The target was ferrous iron transport protein A from Caudoviricetes: MTMEPSELRQSDVGRALEIATKVKSKPIRGTILELLPPKGGVVRVLLRQGFGNRWHTLTSVDSVELPAN

The starting antibody Fv, with heavy (H:) and light (L:) chains numbered sequentially and target residues left unprefixed, was: VH: QVQLVQSGAEVKKPGASVKVSCRASGYTITSDITSWVRQAPGQGLEWMGWIYPLLNIKDYSQKLQGRVTMTTDTSTNTVYMELRTLQSDDTAVYYCARSEVPKSPGANPKEVEVWGQGTTVTVSS VL: DVVMTQSPLSLPVTLGQPASISCRSSQSLLDDKGNTQLNWFQQGPGQSPRRLIYKLSNRASGVPDRFSGSGSGTDFTLKISRVEAEDVGVYYCMQDADSPATFGGGTKVEIK

Predicted complex (target, then binder):
Amino acid sequence: MTMEPSELRQSDVGRALEIATKVKSKPIRGTILELLPPKGGVVRVLLRQGFGNRWHTLTSVDSVELPAN
Amino acid sequence: QVQLVQSGAEVKKPGASVKVSCRASGYTITSDITSWVRQAPGQGLEWMGWIYPLLNIKDYSQKLQGRVTMTTDTSTNTVYMELRTLQSDDTAVYYCARSEVPKSPGANPKEVEVWGQGTTVTVSS
Amino acid sequence: DVVMTQSPLSLPVTLGQPASISCRSSQSLLDDKGNTQLNWFQQGPGQSPRRLIYKLSNRASGVPDRFSGSGSGTDFTLKISRVEAEDVGVYYCMQDADSPATFGGGTKVEIK
């Protein structure tokens, strides 16, 4: 189910995440390693993508999906 | 100097289990991610999974789910990979690899891992 | 899963001459930051793999200037400008734009 980044919770750490942005590129998929509390309308999440561990900065223009919920 | 040293070669029969060790030096295994990759003879590289010990987060390839377990021993700074119910097509060289976890947003991670030397596991009857 | 297809499977080369290895992905590797998450690994005989190139064209630390990566969309190339004896081995492309990470089948570079 598609949701706003601000709806992510600490209990979601360790789950697969799919990020869709406004940019016309394929969605980003990874496993949530860390999630910072929302601050100033921004959500920061650390994703494991293949061999990479990458921080993403998400705003209200982004949407996310947690598989099976 | 970051270094990963793996346990020695093993010969196993079908149905057995193998537990390969990957001992780290130059960093603490809890703060970074260790991946396991295998390579069957004459074949390419295959992802097996990874472990992030700090938060006890693990992910295994769907193909190996149910047969693989990754664990750590912090007292010896060692990561383990156990593969159960071995079959002949599990014959491969098994590698561990370390990926650095960036400490904060905006850190510029170097997407370069350090690899162990590999452990040959042979499954034959 | 993203399928990575390499060509050629075997590439005999002459020392001092250029070599070129191709890799194709089943979907775009461009992420939302404008990075192309395409990587090249080298594995010498009896050795562990090592990363040569990350994010399409960035050389990993200690990788000689004779190695370069390029490409766009779904087509990618690793070039060796002047092959040296130490360059023999198998080269793999790998994508980590999507989970799980996937490798190409490899290209064996060998001296004629």

All structures and binding effects described here came from computation rather than measurement.

The first mutant combined H:Ser99Ile with L:Leu30Gln and came out behind the starting design in the prediction. H:Ser99, in CDR-H3, had hydrogen-bonded to the target's Arg48 and the backbone of Phe51, whereas isoleucine only packed against Phe51. In CDR-L1, glutamine lost the leucine's faint contact with Ser25 and Lys26. The missing hydrogen bonds were a plausible cost, though either change could have been responsible.

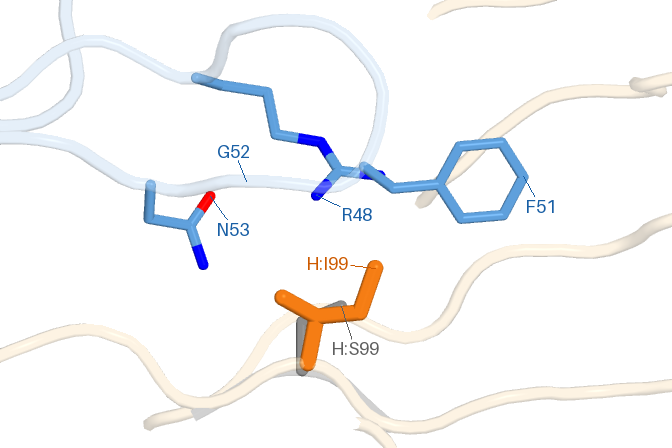
H:Ser99Ile beside Arg48, Phe51 and Asn53, with the old side chain gray, the new one orange and target residues blue. These views use one predicted model apiece and draw its polar contacts as dashes; the discussion ignores those that don't recur across predictions.

L:Ala97Val with L:Ala101Asn, both in CDR-L3, also fell behind the parent in the prediction. Valine gave up the alanine's marginal contact with Lys26, while asparagine settled more closely against Gly50. These small shifts did not explain the result.

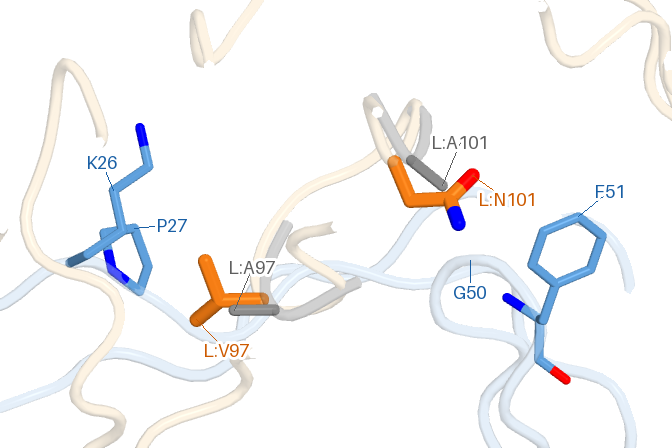
L:Ala97Val and L:Ala101Asn with Lys26, Pro27, Gly50 and Phe51.

Pairing H:Ser35Ile with L:Asp96Trp put the prediction far behind. Isoleucine still touched Phe51 but could not replace the serine's hydrogen bond to Arg48. Tryptophan lay against Arg48, Gly50 and Phe51, at the price of the aspartate's salt bridge to Arg54, and framework residues H:Val37 and H:Trp47 lost contact with Phe51. Added bulk apparently could not make up for the lost polar partners.

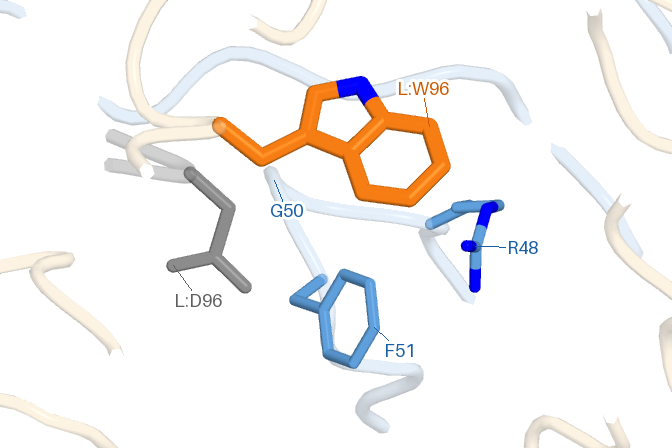
L:Asp96Trp with Arg48, Gly50 and Phe51, the old binder overlaid on the new pose.

On its own, H:Ile33Gln came out far behind in the prediction. This CDR-H1 isoleucine had rested against the target's Leu33 and Arg48. Glutamine hydrogen-bonded to Arg48 and Asn53 but left Leu33, and the bond from H:Ser99 to Arg48 disappeared. Nonpolar packing seemed to matter more here than new hydrogen bonds.

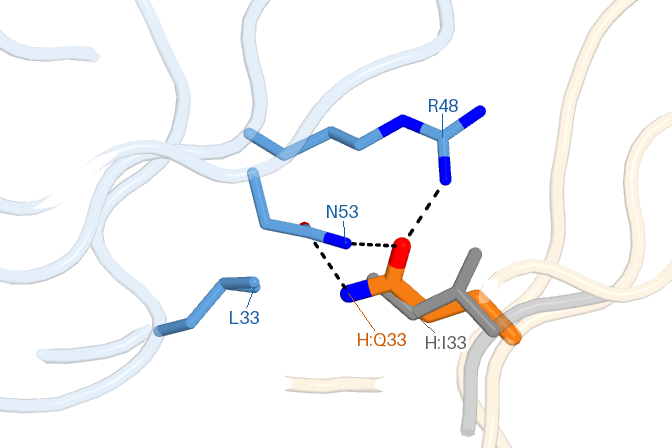
H:Ile33Gln with Leu33, Arg48 and Asn53.

H:Leu54Lys came out ahead in the prediction and became the parent. The CDR-H2 leucine had made no lasting contact, but lysine formed a salt bridge with Glu34, to which H:Tyr52 now also hydrogen-bonded. Engaging this acidic residue probably explained the gain, which came even though H:Ser99 let go of Arg48.

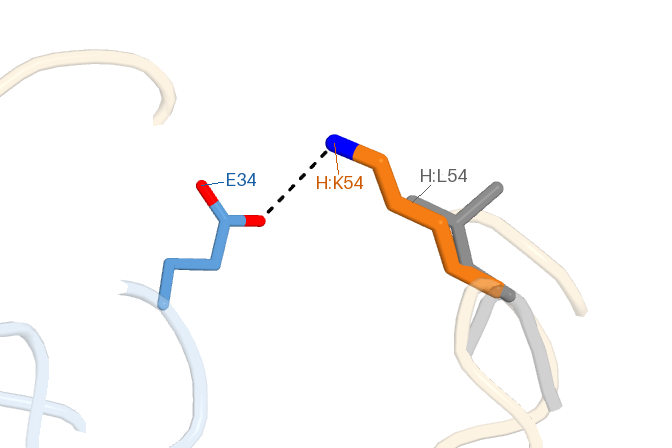
H:Leu54Lys with Glu34.

The prediction then placed H:Glu100Leu with L:Gln37Tyr ahead, and both changes were carried forward. H:Leu100 kept the glutamate's hydrogen bond to Asn53, which ran through the binder's backbone. In CDR-L1, tyrosine exchanged a hydrogen bond to Arg54 for packing against Arg54 and Ile28. H:Asn108 also engaged Arg54 and Trp55, and H:Ser99 regained Arg48. The broader packing may have helped, but neither change was tested alone.

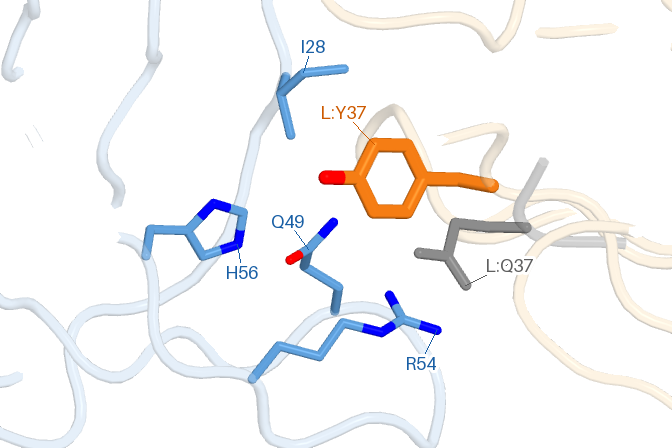
L:Gln37Tyr with Ile28, Gln49, Arg54 and His56.

H:Ile57Tyr finished behind this new parent in the prediction. The ring added Val13 to an existing CDR-H2 contact with Gly14, but H:Ser99 lost its bond to Arg48 and H:Asn108 its packing on Trp55. The larger side chain may have shifted the fit elsewhere.

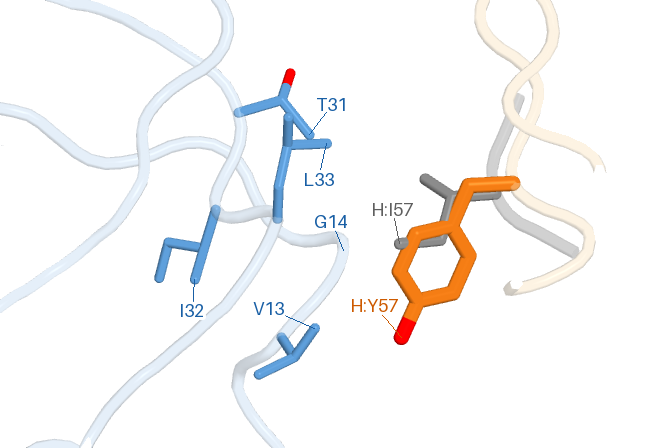
H:Ile57Tyr with Val13, Gly14, Thr31 and Leu33.

A mutant carrying H:Leu100Met and L:Lys33Arg came out behind in the prediction. Methionine preserved the backbone bond to Asn53, and arginine reproduced the lysine's bond to the Thr57 backbone and its salt bridge to Asp62. Nothing at either site accounted for the setback, although packing on Arg54, Phe51 and Ile28 thinned elsewhere.

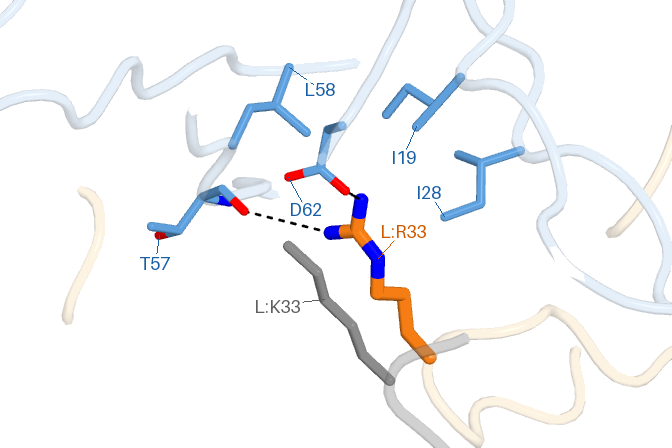
L:Lys33Arg with Ile28, Thr57 and Asp62.

With L:Asp32Glu and L:Asp96Ser, the prediction dropped far behind. L:Asp32 had hydrogen-bonded to the backbones of Lys22 and Val23; the longer glutamate lost both bonds and brought its charge near Asp62. L:Ser96 hydrogen-bonded to Arg54 but lacked the salt bridge and the contacts with Gln49. Both replacements of L:Asp96 had thus accompanied large losses, suggesting that its charge mattered, although each came with a second change.

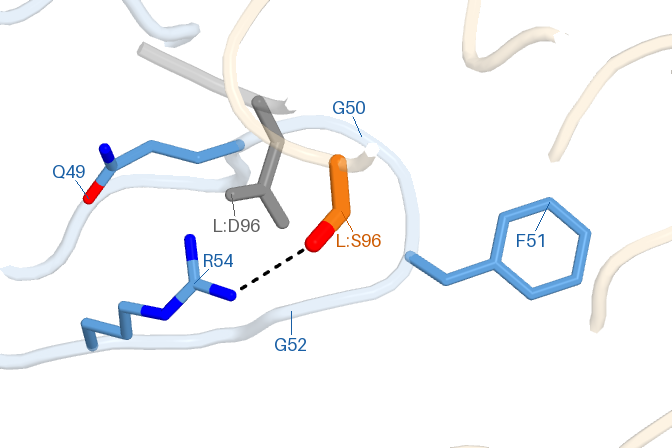
L:Asp96Ser with Gln49, Phe51 and Arg54.

H:Ser99Tyr together with L:Gln27Leu likewise landed far behind in the prediction. Tyrosine, like isoleucine earlier, packed on Phe51 without bonding to Arg48, and H:Ser35 lost its contact with Phe51. In CDR-L1, leucine lay against Lys26 just as glutamine had. Crowding by the tyrosine ring seemed the likelier cause.

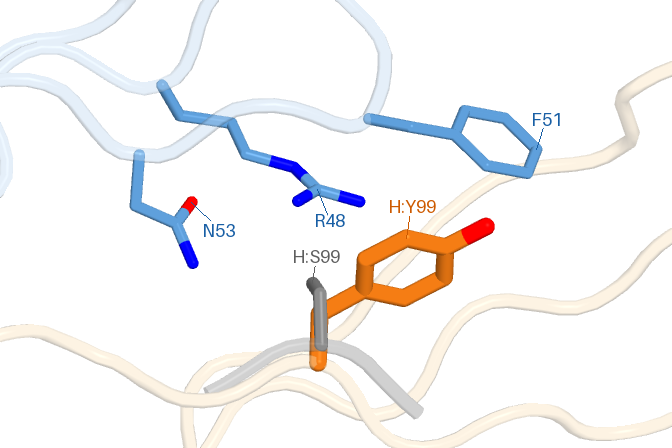
H:Ser99Tyr with Arg48, Phe51 and Asn53.

H:Ser99Asn and L:Ala97Gly left the mutant behind in the prediction. Asparagine kept a hydrogen bond to Arg48 and added one from its backbone to Asn53, but H:Asn108 came away from Arg54 and Trp55. Glycine lost the alanine's backbone bond to Arg29, perhaps because it made the loop more flexible.

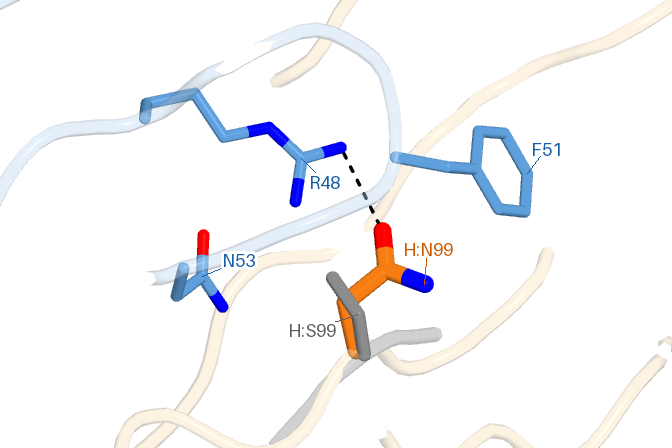
H:Ser99Asn with Arg48, Phe51 and Asn53.

The combination of H:Trp50Arg and H:Ser99Thr came out far behind in the prediction, and the complex could not be modelled reliably. In the parent, the CDR-H2 tryptophan had covered Thr31, Leu33 and Arg48. Arginine would remove that broad aromatic face and could put a positive charge beside Arg48.

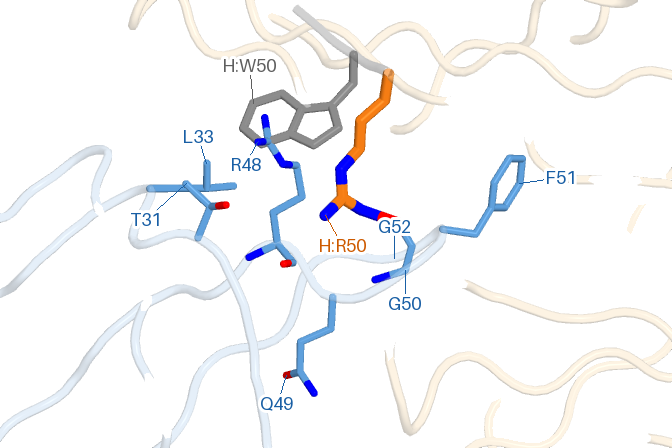
H:Trp50Arg with Thr31, Leu33, Arg48 and Phe51.

Taken alone, H:Ser99Thr came out behind in the prediction, by less than the pair, which implicated H:Trp50Arg in the larger loss. Threonine hydrogen-bonded to both Arg48 and Asn53, yet H:Asn108 again left Arg54 and Trp55. Keeping the Arg48 bond was evidently not enough. Every replacement of H:Ser99 had been larger than serine, so limited room was a reasonable common explanation.

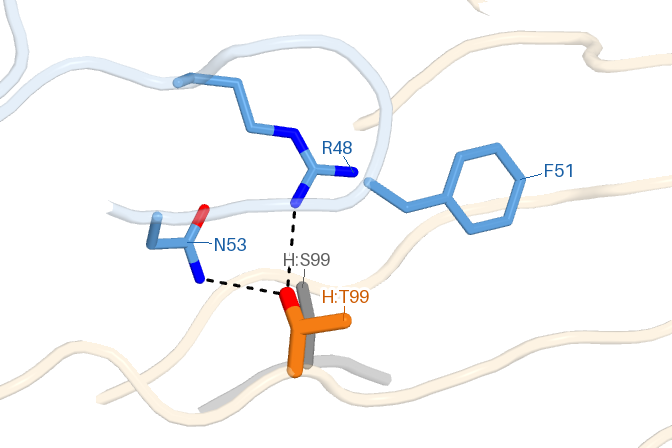
H:Ser99Thr with Arg48, Phe51 and Asn53.

H:Tyr52Trp with L:Asp98Leu came out about level with the parent in the prediction and was not kept. Tryptophan retained Leu33 and also reached Glu34. Leucine traded a salt bridge with Lys26 for packing along Pro27, Ile28 and Arg29. Either both sites were tolerant or their effects cancelled.

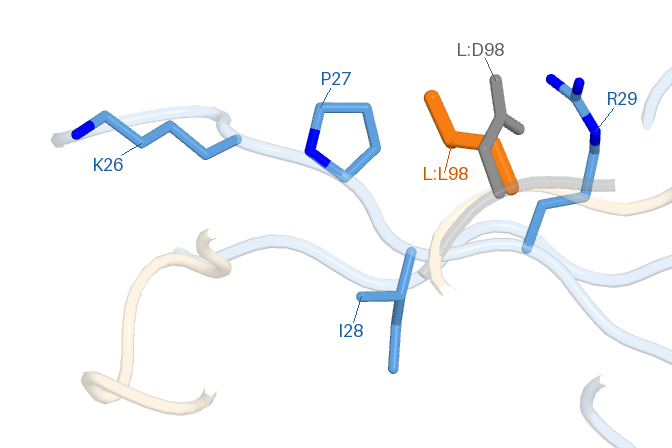
L:Asp98Leu with Lys26, Pro27, Ile28 and Arg29.

The prediction was also roughly even for L:Gln27Arg with L:Lys55Arg, so the parent stayed. L:Arg27 added hydrogen bonds to the backbones of Lys26 and Pro27 but sat near Arg29. In CDR-L2, L:Arg55 pressed closer to Arg54 than lysine had. Repulsion between like charges may have offset the new contacts.

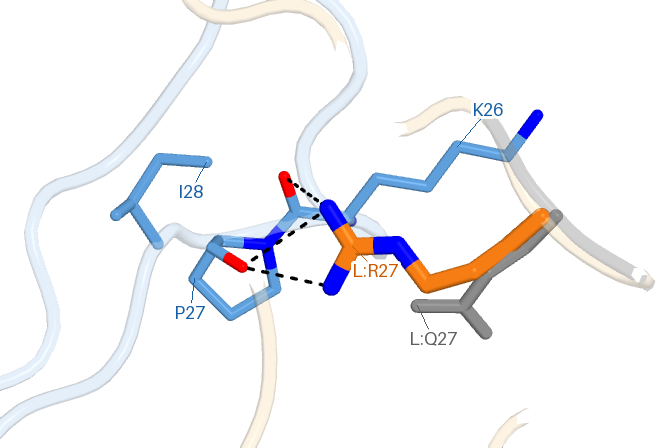
L:Gln27Arg with Lys26, Pro27 and Ile28.

L:Gln27Ile with L:Leu30Val moved ahead in the prediction, and both changes were kept. Isoleucine packed on Lys26 as glutamine had, while valine brushed Lys24 as well as the leucine's neighbour Val23. Such similar contacts did not explain the gain, and neither change could be credited separately.

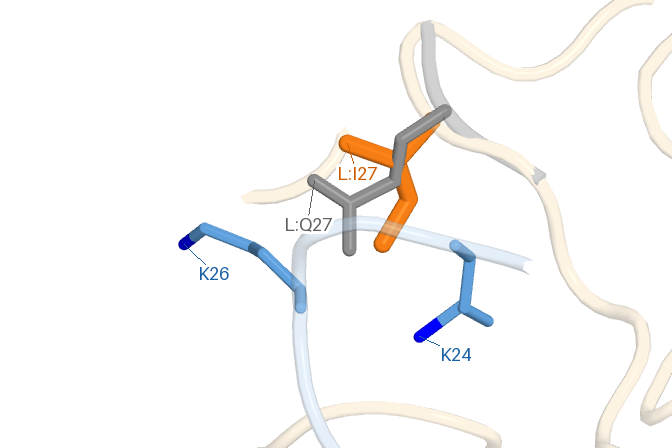
L:Gln27Ile with Lys24 and Lys26.

This mutant was the best overall, far ahead of the starting design in the prediction and with a confidently modelled interface. It carried H:Leu54Lys, H:Glu100Leu, L:Gln27Ile, L:Leu30Val and L:Gln37Tyr: VH: QVQLVQSGAEVKKPGASVKVSCRASGYTITSDITSWVRQAPGQGLEWMGWIYPKLNIKDYSQKLQGRVTMTTDTSTNTVYMELRTLQSDDTAVYYCARSLVPKSPGANPKEVEVWGQGTTVTVSS VL: DVVMTQSPLSLPVTLGQPASISCRSSISLVDDKGNTYLNWFQQGPGQSPRRLIYKLSNRASGVPDRFSGSGSGTDFTLKISRVEAEDVGVYYCMQDADSPATFGGGTKVEIK

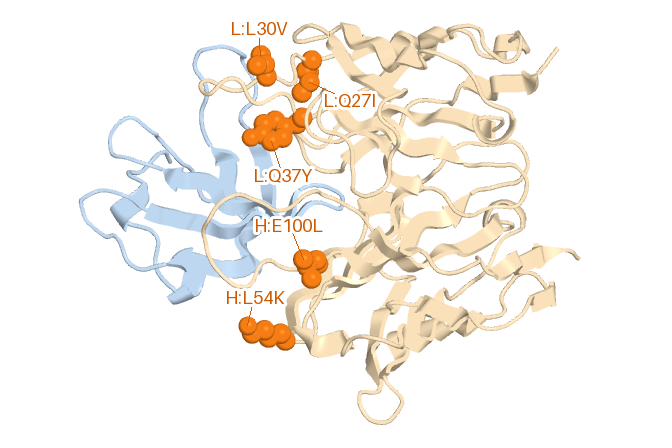
The final complex, with the target pale blue, the binder pale orange and side chains that differ from the start as orange spheres.

The predictions favored a binder built around the target's stretch from Arg48 to Trp55. Phe51 sat among largely nonpolar side chains from both chains, including H:Val37, H:Trp115, L:Phe41, L:Met94 and L:Phe103. Arg48 was best met by small hydroxyl-bearing residues at H:35 and H:99, with H:Ile33 and H:Trp50 covering it and Leu33. Arg54 paired with the acidic L:Asp96 and H:Glu111, while H:Pro102, H:Pro105 and H:Asn108 packed on Trp55.

Toward the edges, the favored design had a short acid at L:32, lysine at L:33 facing Asp62, tyrosine at L:37 against Ile28, and branched nonpolar residues at L:27, L:30 and H:100. Lysine at H:54 was favored too, although its salt bridge to Glu34 was not evident in the final model. The predictions argued against enlarging H:Ser99 or H:Ile57, making H:Ile33 polar, putting arginine in place of H:Trp50 and, less certainly, removing the charge of L:Asp96. Extra contacts at one site often brought no predicted benefit when established ones were lost elsewhere.